# Antibody replacements against a bAvd-like domain-containing protein

The target was a bAvd-like domain-containing protein from Candidatus Moranbacteria.

Target sequence: MPKTDQLPIYLKLWLLLKYSYKMTGNFPRNHKHTIGQDLLNLGWQCIDLIFIINSADNEKKNGSIKQLSLKFDQLKMRFRMVAETEIISPKQLAHIYENYLYPIGDQIGSWQKWAIEEEAKSINNKTINNDADNI

Starting antibody Fv, each chain numbered sequentially: VH: QVQLQESGPGLVKPSETLSLTCTVSGGSGDLVHWSWIRQPPGKGLEWIGYILGGVLTKYNPSLRSRVTISVDTSKNQFSLKLSSVTAADTAVYYCARLVRGLFGGESESTIWGQGTMVTVSS VL: DIQMTQSPSSLSASVGDRVTITCQASQDILYRLNWYQQKPGKAPKLLIYDADNLYTGVPSRFSGSGSGTDFTFTISSLQPEDIATYYCQQLYSAPWTFGLGTKVDIK

Here is the predicted structure of the unmutated complex.
């Protein structure tokens, strides 16, 4: 099992979180400790979920990856909101998507496709073993 | 609901600048890759470039020195300029809205214009 | 640049035949591959997105599979209206390159 801090998705999320600390540090005071803090908390929750997913049995990872996918959607929503409210510029939002959010989404999607196959293999193996036991 | 329509001159002289506009109707400004693709007669599709968020551009390295993609949000348009054209630039030019879905299945995300033929001839 | 090697360049098959087209990427593109159908004089039409997802309104005889570098597009039972040229495109890393196309004809 590879260490969590060596996974490509972890490395990309870590870089996004570092960028987000600098970005939110420049927020106006009334946004820094509201949506700014919420955004950082969602980023940490995504990292926490990667640790959970990496420690789970392969055939059970899909459920935890779905939770990561939902949390990541929530994080993306916060980035869009801070752009729509002009706390960050359209150029900053485009930069964040191109360099962080699209690559992280690629990794989540790839991990999910793999985990669905692992879950399906586990179900098929149980069916085969049950049939063999009925002799 | 979202529709794309290419417009511009069908004939361009060698060494001049090819200039096309894509008019977007029926859609809102999502963060998507507004793209240009071309197809020389009888040949395959060639990706030219995109603009993301009205500001971030990426271009095919083979065309980078000659290509500019830009957005006019007041007219819901994005444009292609290709400078110093030759006969090799004769093609059907397509504009397209491409959105990279982060979790698969943005089934409404990819829309192509009908294409416009541009001929480079002296 | 990521190069897409599409095979075959053309094929001829009978109505009802299973048709298989492949694309190979020069490097790992995860699952970021689309398949298009193009009929003469028309824009490409999206059939399959992200390797294996059927686009809305596309008949179920069309399917896609694969990940990483090797991708397959299948028409389970070829119909007369499927005469077209088919293209793959990777959307993993710019430039978002296309395969050279596969022309499908009926015998």
């Amino acid at each position: 099992m590879p260490k969590t801090d060596q996974l490509p998705i972890y490395l990309k999320l870590w870089l996004l979180l570092k960028y987000s600390y600098k970005m939110t540090g420049n927020f106006p005071r009334n946004h820094k400790h509201t949506i700014g803090q919420d955004l950082l908390n969602l980023g940490w929750q995504c990292i926490d979920l990667i640790f959970i997913i990496n420690s789970a049995d392969n055939e059970k990872k899909n459920g935890s990856i779905k939770q990561l996918s939902l949390k990541f959607d929530q994080l993306k929503m916060r980035f869009r909101m801070v752009a729509e409210t002009e706390i960050i510029s359209p150029k900053q939002l485009a930069h964040i998507y191109e360099n962080y959010l699209y690559p992280i989404g690629d990794q989540i999607g790839s991990w999910q496709k793999w985990a669905i196959e692992e879950e399906a293999k586990s179900i098929n193996n149980k069916t085969i073993n049950n049939d063999a036991d009925n002799i | 609901q979202v529709q794309l329509q290419e417009s511009g001159p069908g004939l361009v002289k060698p060494s001049e600048t090819l200039s096309l506009t894509c008019t977007v109707s029926g859609g809102s400004g999502d963060l998507v890759h507004w793209s240009w693709i071309r197809q020389p007669p009888g040949k395959g599709l060639e990706w030219i470039g995109y603009i993301l968020g009205g500001v971030l551009t990426k271009y095919n390295p083979s065309l980078r020195s000659r290509v500019t993609i830009s957005v006019d949000t007041s007219k819901n348009q994005f444009s292609l300029k290709l400078s110093s054209v030759t006969a090799a630039d004769t093609a059907v030019y397509y504009c397209a809205r491409l959105v990279r879905g982060l979790f698969g299945g943005e089934s409404e995300s990819t829309i192509w214009g009908q294409g416009t033929m541009v001929t480079v001839s002296s | 640049d990521i190069q897409m090697t599409q095979s075959p360049s053309s094929l001829s098959a009978s109505v009802g035949d299973r048709v298989t087209i492949t694309c190979q990427a020069s490097q790992d593109i995860l699952y970021r591959l689309n398949w298009y159908q193009q009929k003469p004089g028309k824009a490409p039409k999206l059939l399959i997105y992200d390797a294996d997802n059927l686009y809305t309104g596309v008949p179920s005889r069309f399917s896609g599979s694969g990940s990483g570098t090797d991708f397959t597009f299948t028409i389970s039972s070829l119909q007369p209206e499927d005469i077209a040229t088919y293209y793959c495109q990777q959307l993993y890393s710019a430039p978002w390159t296309f395969g050279l196309g596969t022309k499908v004809d009926i015998k």

Binding was never measured, and all structures and outcomes here were computed by a model that predicts structure.

## 1. Heavy-chain L31F, Y50L and L56Y

The first variant combined heavy-chain L31F in CDR-H1 with Y50L and L56Y in CDR-H2, and it ranked lower than the starting design. Originally, heavy-chain Leu31 lay against target Leu93 and Tyr97, Tyr50 hydrogen-bonded to target Glu98, and Leu56 covered target Ala94 and Glu98. The variant docked differently, with Phe31 against target Gln45, Leu49 and Lys71, Tyr56 against target Phe51, and Leu50 making no lasting contact. Leucine cannot supply tyrosine's hydrogen bond, which may have helped dislodge the antibody.

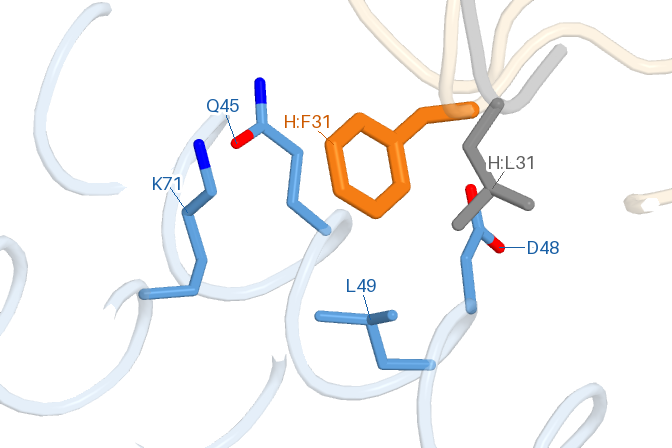
Heavy-chain L31F near target Gln45, Leu49 and Lys71, with the old binder laid onto the new pose; the old side chain is gray, the new one orange and target residues blue. Throughout, dashed lines are the polar contacts of just the one model drawn; some don't hold up in repeat predictions, and the text doesn't count them.

## 2. Heavy-chain V55I and light-chain L30F

With heavy-chain V55I and light-chain L30F, predicted binding was far weaker than at the start. Heavy-chain Val55 in CDR-H2 had rested against target Lys91, and light-chain Leu30 in CDR-L1 against target Asp106 and Ser110. Both replacements added bulk, so crowding was possible, but the variant could not be placed reliably enough to tell.

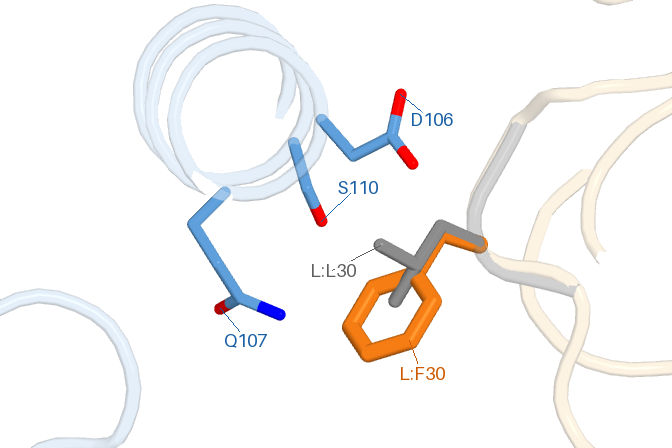
Light-chain L30F beside target Asp106, Gln107 and Ser110, with the variant laid onto the earlier design's pose.

## 3. Heavy-chain L102E and F103R

Heavy-chain L102E and F103R, neighbours in CDR-H3, were predicted to improve binding. Leu102 had contacted target Lys76, Tyr97 and Tyr102. Glu102 instead formed a salt bridge with target Lys76 and lay against Gly105, although it came close to the like-charged Asp73. At heavy-chain 103, phenylalanine had leaned on target Ser69 and Ile108, whereas arginine only grazed Ser69, Asp73 and Gln112. This charged patch seemed to suit a polar loop tip better than a hydrophobic one. The pair was carried forward in the best design so far.

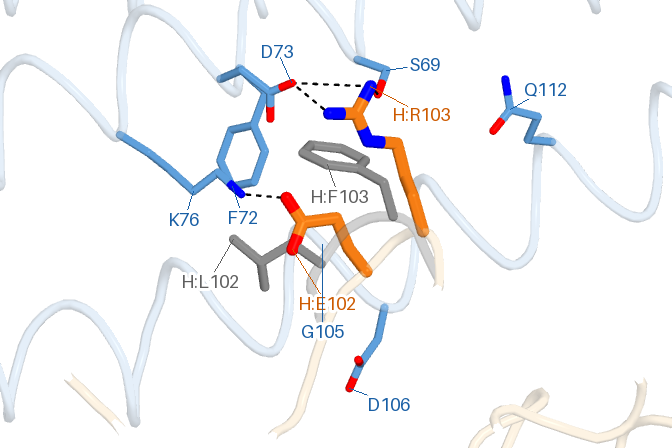
Heavy-chain L102E and F103R with target Ser69, Asp73, Lys76, Gly105 and Gln112.

## 4. Heavy-chain R100N and light-chain Y31L

Pairing heavy-chain R100N with light-chain Y31L left the ranking essentially unchanged, and neither was kept. Arg100 in CDR-H3 had lain against target Tyr102 and formed a salt bridge with Asp106, while Tyr31 in CDR-L1 had spread over target Asp106, Gly109, Ser110 and Lys113. The variant bound in another pose, with Asn100 touching target Trp44 and hydrogen-bonding to Asp48, and Leu31 meeting target Tyr21. The tie therefore did not show that the old side chains were dispensable at the original site.

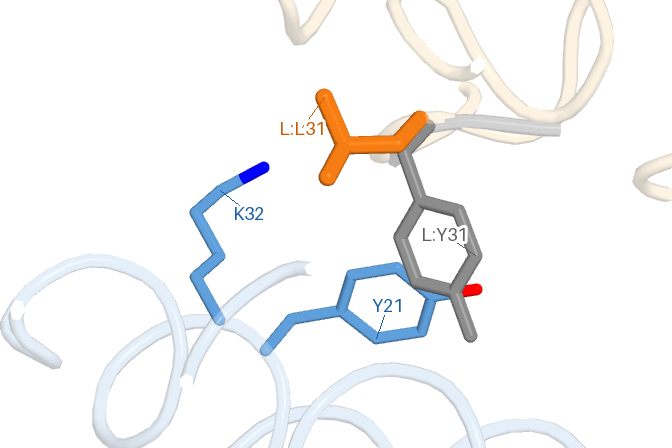
Light-chain Y31L near target Tyr21 and Lys32, with the old binder laid onto the new pose.

## 5. Heavy-chain E102N and light-chain D52Q

Heavy-chain E102N with light-chain D52Q was predicted to impair binding. Each exchanged a carboxylate for a neutral amide. Heavy-chain Glu102 had formed a salt bridge with target Lys76, and light-chain Asp52 in CDR-L2 another with target Lys113; the amides merely brushed those lysines. Lost charge pairing probably outweighed any relief of repulsion near target Asp73, though the cost could not be divided between the replacements.

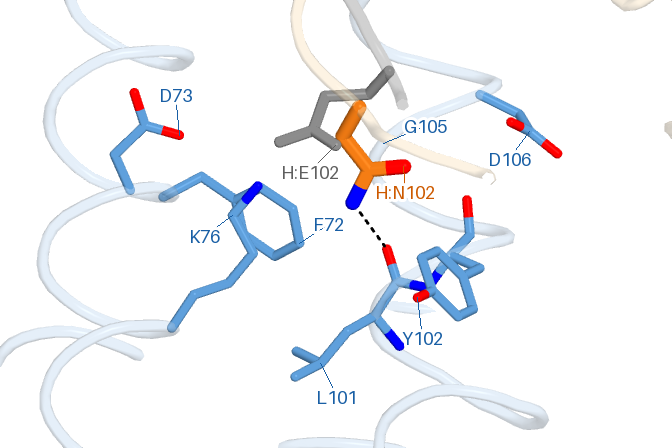
Heavy-chain E102N among target Asp73, Lys76, Tyr102 and Gly105.

## 6. Heavy-chain G53S and light-chain Y31R and R32L

The variant with heavy-chain G53S and light-chain Y31R and R32L ranked far lower. Light-chain Arg31 retained only target Lys113, a like-charged neighbour, from the broad patch that tyrosine had covered. Light-chain Leu32 still touched target Asp106 but lacked arginine's salt bridge to it. In CDR-H2, the faint contact of Gly53 with target Pro90 became an equally faint one of Ser53 with Ala94. The antibody also moved, separating light-chain Leu30 from target Ser110. Losing the flat aromatic contact was a plausible cause, but it was not tested alone.

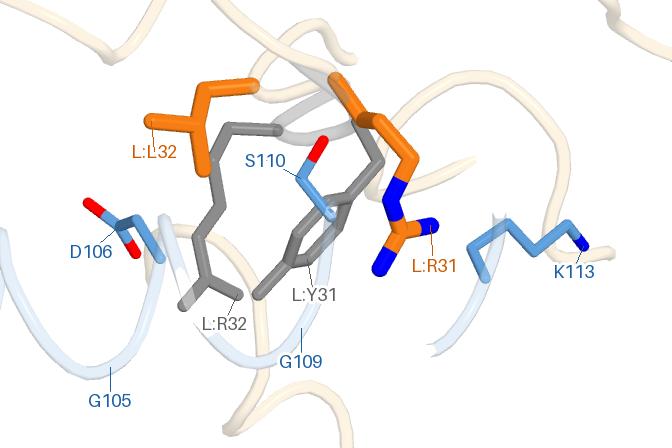
Light-chain Y31R and R32L facing target Asp106, Gly109, Ser110 and Lys113.

## 7. Heavy-chain L56N and R100M

Predicted binding was much weaker after heavy-chain L56N and R100M. Where Leu56 had covered target Ala94 and Glu98, the polar Asn56 only skimmed Ala94 and His95. Met100, long but uncharged, kept neither arginine's salt bridge to target Asp106 nor its contact with Tyr102. Heavy-chain Tyr50 also lost its packing against target Glu98, so CDR-H2 and CDR-H3 appeared to loosen together.

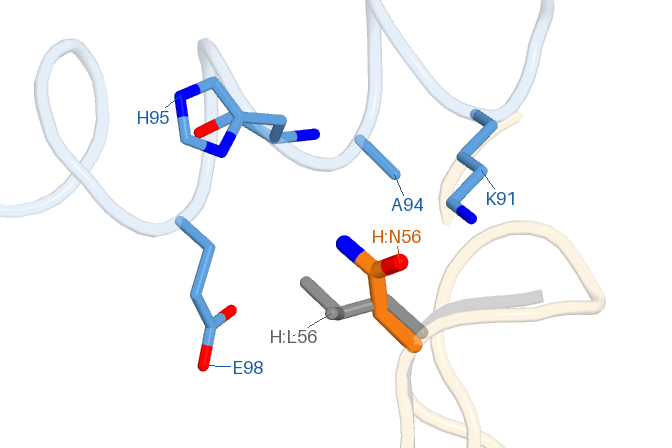
Heavy-chain L56N beside target Lys91, Ala94, His95 and Glu98.

## 8. Light-chain N53D

On its own, light-chain N53D in CDR-L2 was predicted to impair binding severely. Asn53 had been just within reach of target Lys113, but aspartate formed no salt bridge and held no consistent contact. The antibody shifted, losing the packing of heavy-chain Tyr50 against target Glu98 and of light-chain Leu30 against target Ser110. Another negative charge beside light-chain Asp50 and Asp52 may have unsettled the loop, although the old contact was too slight to explain such a drop.

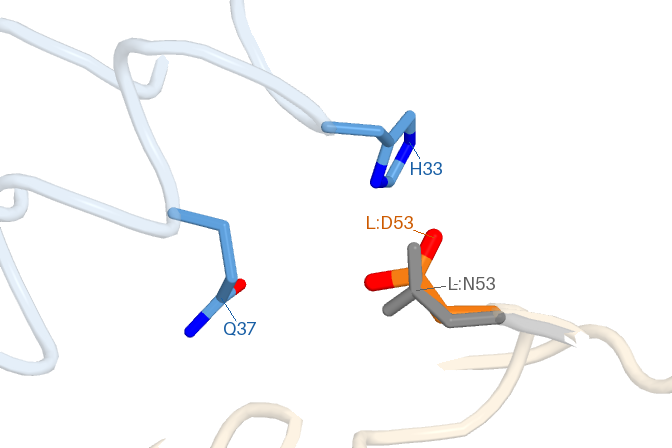
Light-chain N53D with target His33 and Gln37, the old binder laid onto the new pose.

## 9. Heavy-chain L52F and G53A and light-chain R32L

Heavy-chain L52F and G53A, together with light-chain R32L, gave stronger predicted binding. Heavy-chain Leu52 had touched target Ala94 and Glu98; phenylalanine kept these and extended to Tyr97 and Tyr102, an aromatic surface well suited to a ring. Heavy-chain Ala53 lightly touched target Ala94, and light-chain Leu32 again gave up the salt bridge to target Asp106 while staying against it.

Elsewhere, heavy-chain Leu31 gained contact with target Arg80, heavy-chain Asp30 approached the like-charged target Glu84, and heavy-chain Val55 left target Lys91. The ring's wider reach offered a likely explanation, without being isolated here. All three replacements entered the best design so far.

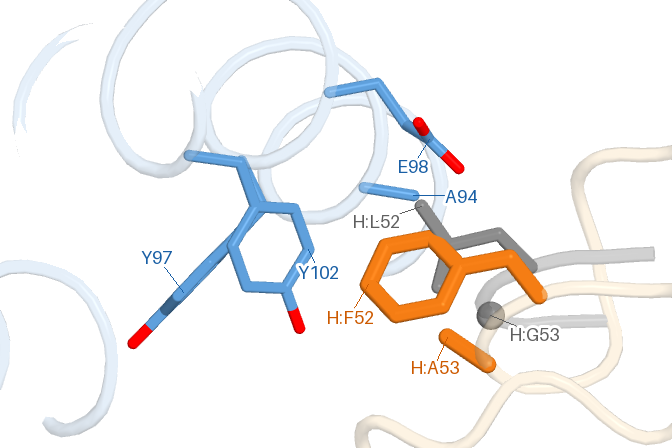
Heavy-chain L52F and G53A against target Ala94, Tyr97, Glu98 and Tyr102.

## 10. Heavy-chain L98Y

The single replacement heavy-chain L98Y, at the base of CDR-H3, ranked higher and was carried forward. Neither leucine nor tyrosine made sustained contact with the target. Heavy-chain Leu56 moved from target Glu98 to Lys91, heavy-chain Asp30 drew away from target Glu84, and light-chain Asp50 lost a backbone hydrogen bond with target Lys113. These mixed changes did not clearly explain the gain; the ring may have supported the loop from within the antibody.

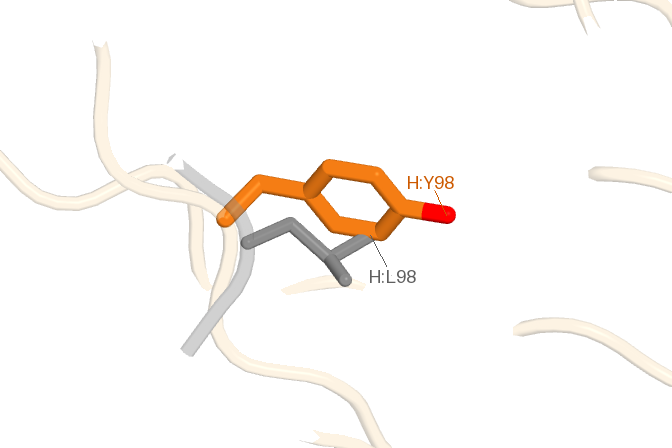
Heavy-chain L98Y, with no target residue close enough to be drawn.

## 11. Heavy-chain R100K

Heavy-chain R100K made no appreciable difference to predicted binding and was not adopted. Like arginine, lysine lay against target Tyr102 and formed a salt bridge with Asp106, although light-chain Tyr31 lost its contact with that aspartate. In this pose, a long side chain ending in a positive charge appeared sufficient.

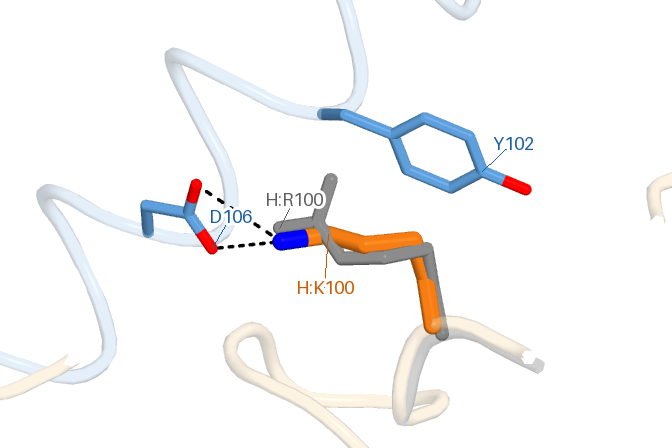
Heavy-chain R100K beside target Tyr102 and Asp106.

## 12. Heavy-chain A53F and R103N

A variant carrying heavy-chain A53F and R103N ranked about level with the best design so far, which was retained. Phe53 reached target Pro90, Leu93 and Ala94, well beyond alanine's light touch. Arg103 had by now settled into a hydrogen bond with target Ser69, and asparagine preserved it without a charge. Heavy-chain Leu56 returned from target Lys91 to Glu98, and light-chain Tyr31 left target Asp106. The added hydrophobic contact brought no net predicted benefit in this pairing.

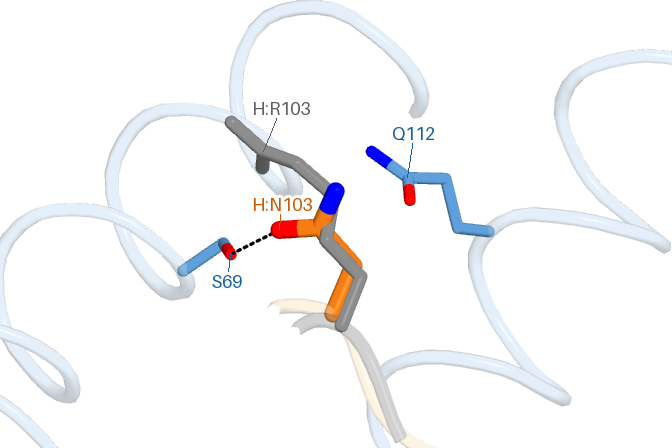
Heavy-chain R103N near target Ser69 and Gln112.

## 13. Heavy-chain F52I

Heavy-chain F52I alone made predicted binding far weaker. Phenylalanine had spanned target Ala94, Tyr97, Glu98 and Tyr102, but isoleucine reached only Glu98. Heavy-chain Leu31 gained contact with target Leu93, and heavy-chain Glu102 a salt bridge with target Arg80, without making up the loss. Hydrophobicity was apparently not enough here: the shorter, branched side chain lacked the ring's reach and flat face.

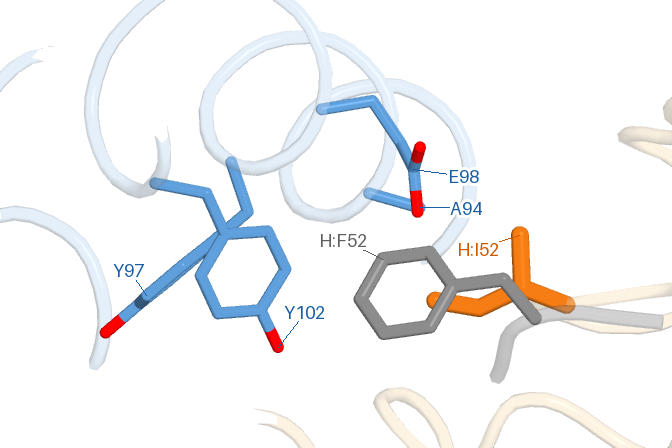
Heavy-chain F52I facing target Ala94, Tyr97, Glu98 and Tyr102.

## 14. Heavy-chain A53L and light-chain L30F

Combining heavy-chain A53L with light-chain L30F ranked much lower. Leu53 enlarged alanine's contact to cover target Leu93 and Ala94. Light-chain Phe30 kept target Ser110 but exchanged Asp106 for Gln107. Heavy-chain Val55 met target Pro90, Leu56 moved from target Lys91 to Glu98, and Asp30 again neared target Glu84. These contacts did not readily account for so large a fall. Suspicion rested on L30F, which also featured in variant 2, especially as variant 12 had tolerated a large residue at heavy-chain 53.

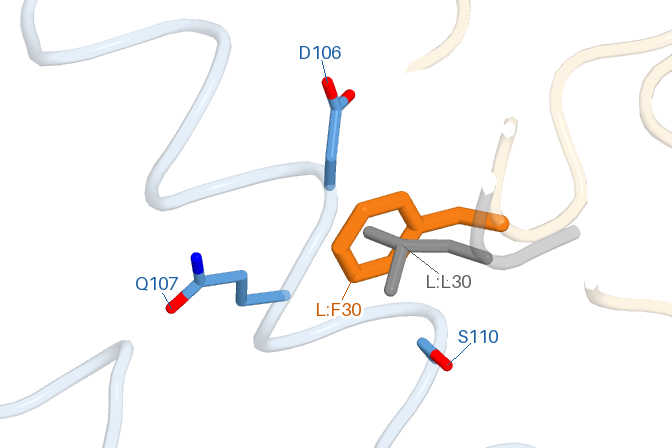
Light-chain L30F against target Asp106, Gln107 and Ser110.

## 15. Heavy-chain K58R

With heavy-chain K58R in CDR-H2, predicted binding stayed about the same, so lysine was kept. Arginine turned a marginal contact with target Glu98 into a salt bridge, while light-chain Tyr31 lost contact with target Asp106. Since heavy-chain His33 and Tyr50 already hydrogen-bonded to that glutamate, another partner may have had little to add.

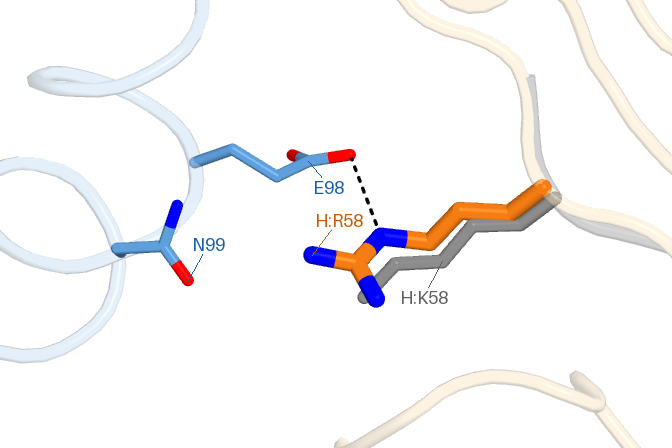
Heavy-chain K58R near target Glu98 and Asn99.

## 16. Heavy-chain R100S and light-chain L30S

Heavy-chain R100S and light-chain L30S were predicted to impair binding greatly. Ser100 still touched target Tyr102 but lost the salt bridge to Asp106. Ser30 only brushed target Ser110, where leucine had covered both Ser110 and Asp106. The antibody slid, parting light-chain Tyr31 from target Asp106 and heavy-chain Leu56 from target Lys91. Both serines were probably too short to maintain the hold around that aspartate.

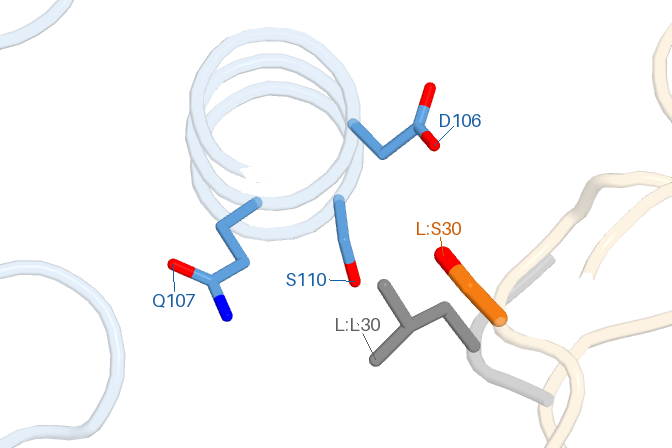
Light-chain L30S beside target Asp106, Gln107 and Ser110.

## 17. Heavy-chain L31S, F52Y and E102K

Heavy-chain L31S, F52Y and E102K together ranked far below the best design so far. Leu31 had rested against target Tyr97, Phe52 had covered the patch from target Ala94 to Tyr102, and Glu102 had made a backbone hydrogen bond with target Lys76. The variant's placement was too uncertain to assign new contacts. Lost hydrophobic surface, an added hydroxyl in a close-fitting site, or a positive charge near target Lys76 could each have contributed.

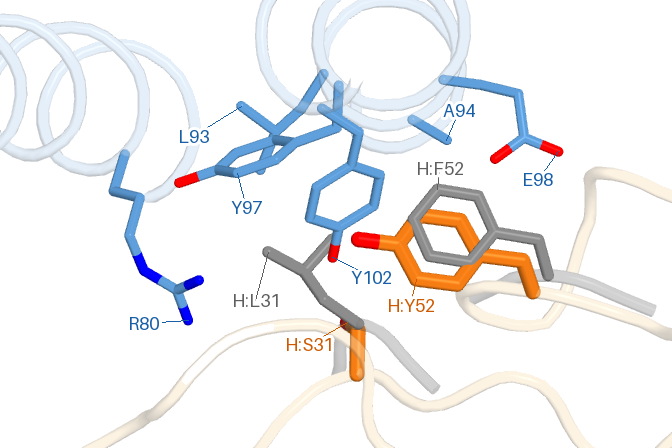
Heavy-chain F52Y and L31S near target Arg80, Ala94, Tyr97, Glu98 and Tyr102, with the variant laid onto the earlier design's pose.

## The final design

Variant 10 was the best overall, ranking far higher than the start with a confidently predicted interface. It carried heavy-chain L52F, G53A, L98Y, L102E and F103R, and light-chain R32L.

Final sequence: VH: QVQLQESGPGLVKPSETLSLTCTVSGGSGDLVHWSWIRQPPGKGLEWIGYIFAGVLTKYNPSLRSRVTISVDTSKNQFSLKLSSVTAADTAVYYCARYVRGERGGESESTIWGQGTMVTVSS VL: DIQMTQSPSSLSASVGDRVTITCQASQDILYLLNWYQQKPGKAPKLLIYDADNLYTGVPSRFSGSGSGTDFTFTISSLQPEDIATYYCQQLYSAPWTFGLGTKVDIK

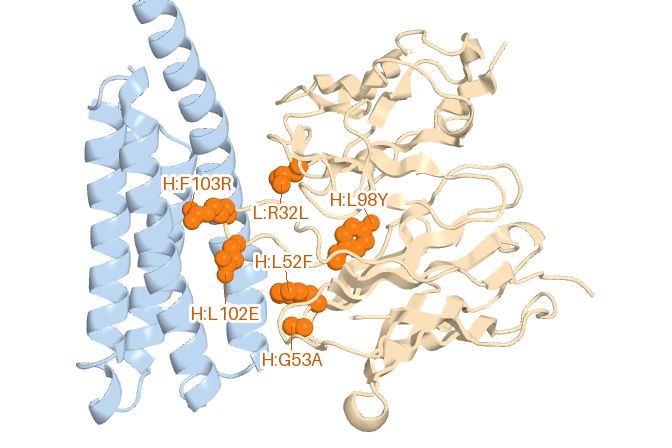
The whole final complex, with the target pale blue, the binder pale orange and side chains differing from the start as orange spheres.

## What this target wants from a binder

The predictions favored an aromatic ring at heavy-chain 52, spanning target Ala94, Tyr97, Glu98 and Tyr102. In the final model, leucines at heavy-chain 31 and 56 flanked it, while heavy-chain His33 and Tyr50 hydrogen-bonded to target Glu98 and heavy-chain Asp30 paired with target Arg80.

In CDR-H3, they favored arginine or lysine at 100 for target Asp106, glutamate at 102 near target Lys76, a hydrogen-bonding residue at 103 for target Ser69, and tyrosine at 98 away from the interface. Light-chain Leu30, Tyr31 and Leu32 covered the surface around target Asp106 and Ser110, with light-chain Asp52 pairing with target Lys113.

The clearest replacements to avoid were heavy-chain F52I and light-chain N53D, each predicted to be very costly alone. Changing light-chain Leu30 or Tyr31, or removing the positive charge at heavy-chain 100, accompanied either a much lower rank or a different pose, though always alongside other replacements. Extra contacts at heavy-chain 53 and 58 brought no predicted gain when added to the final design.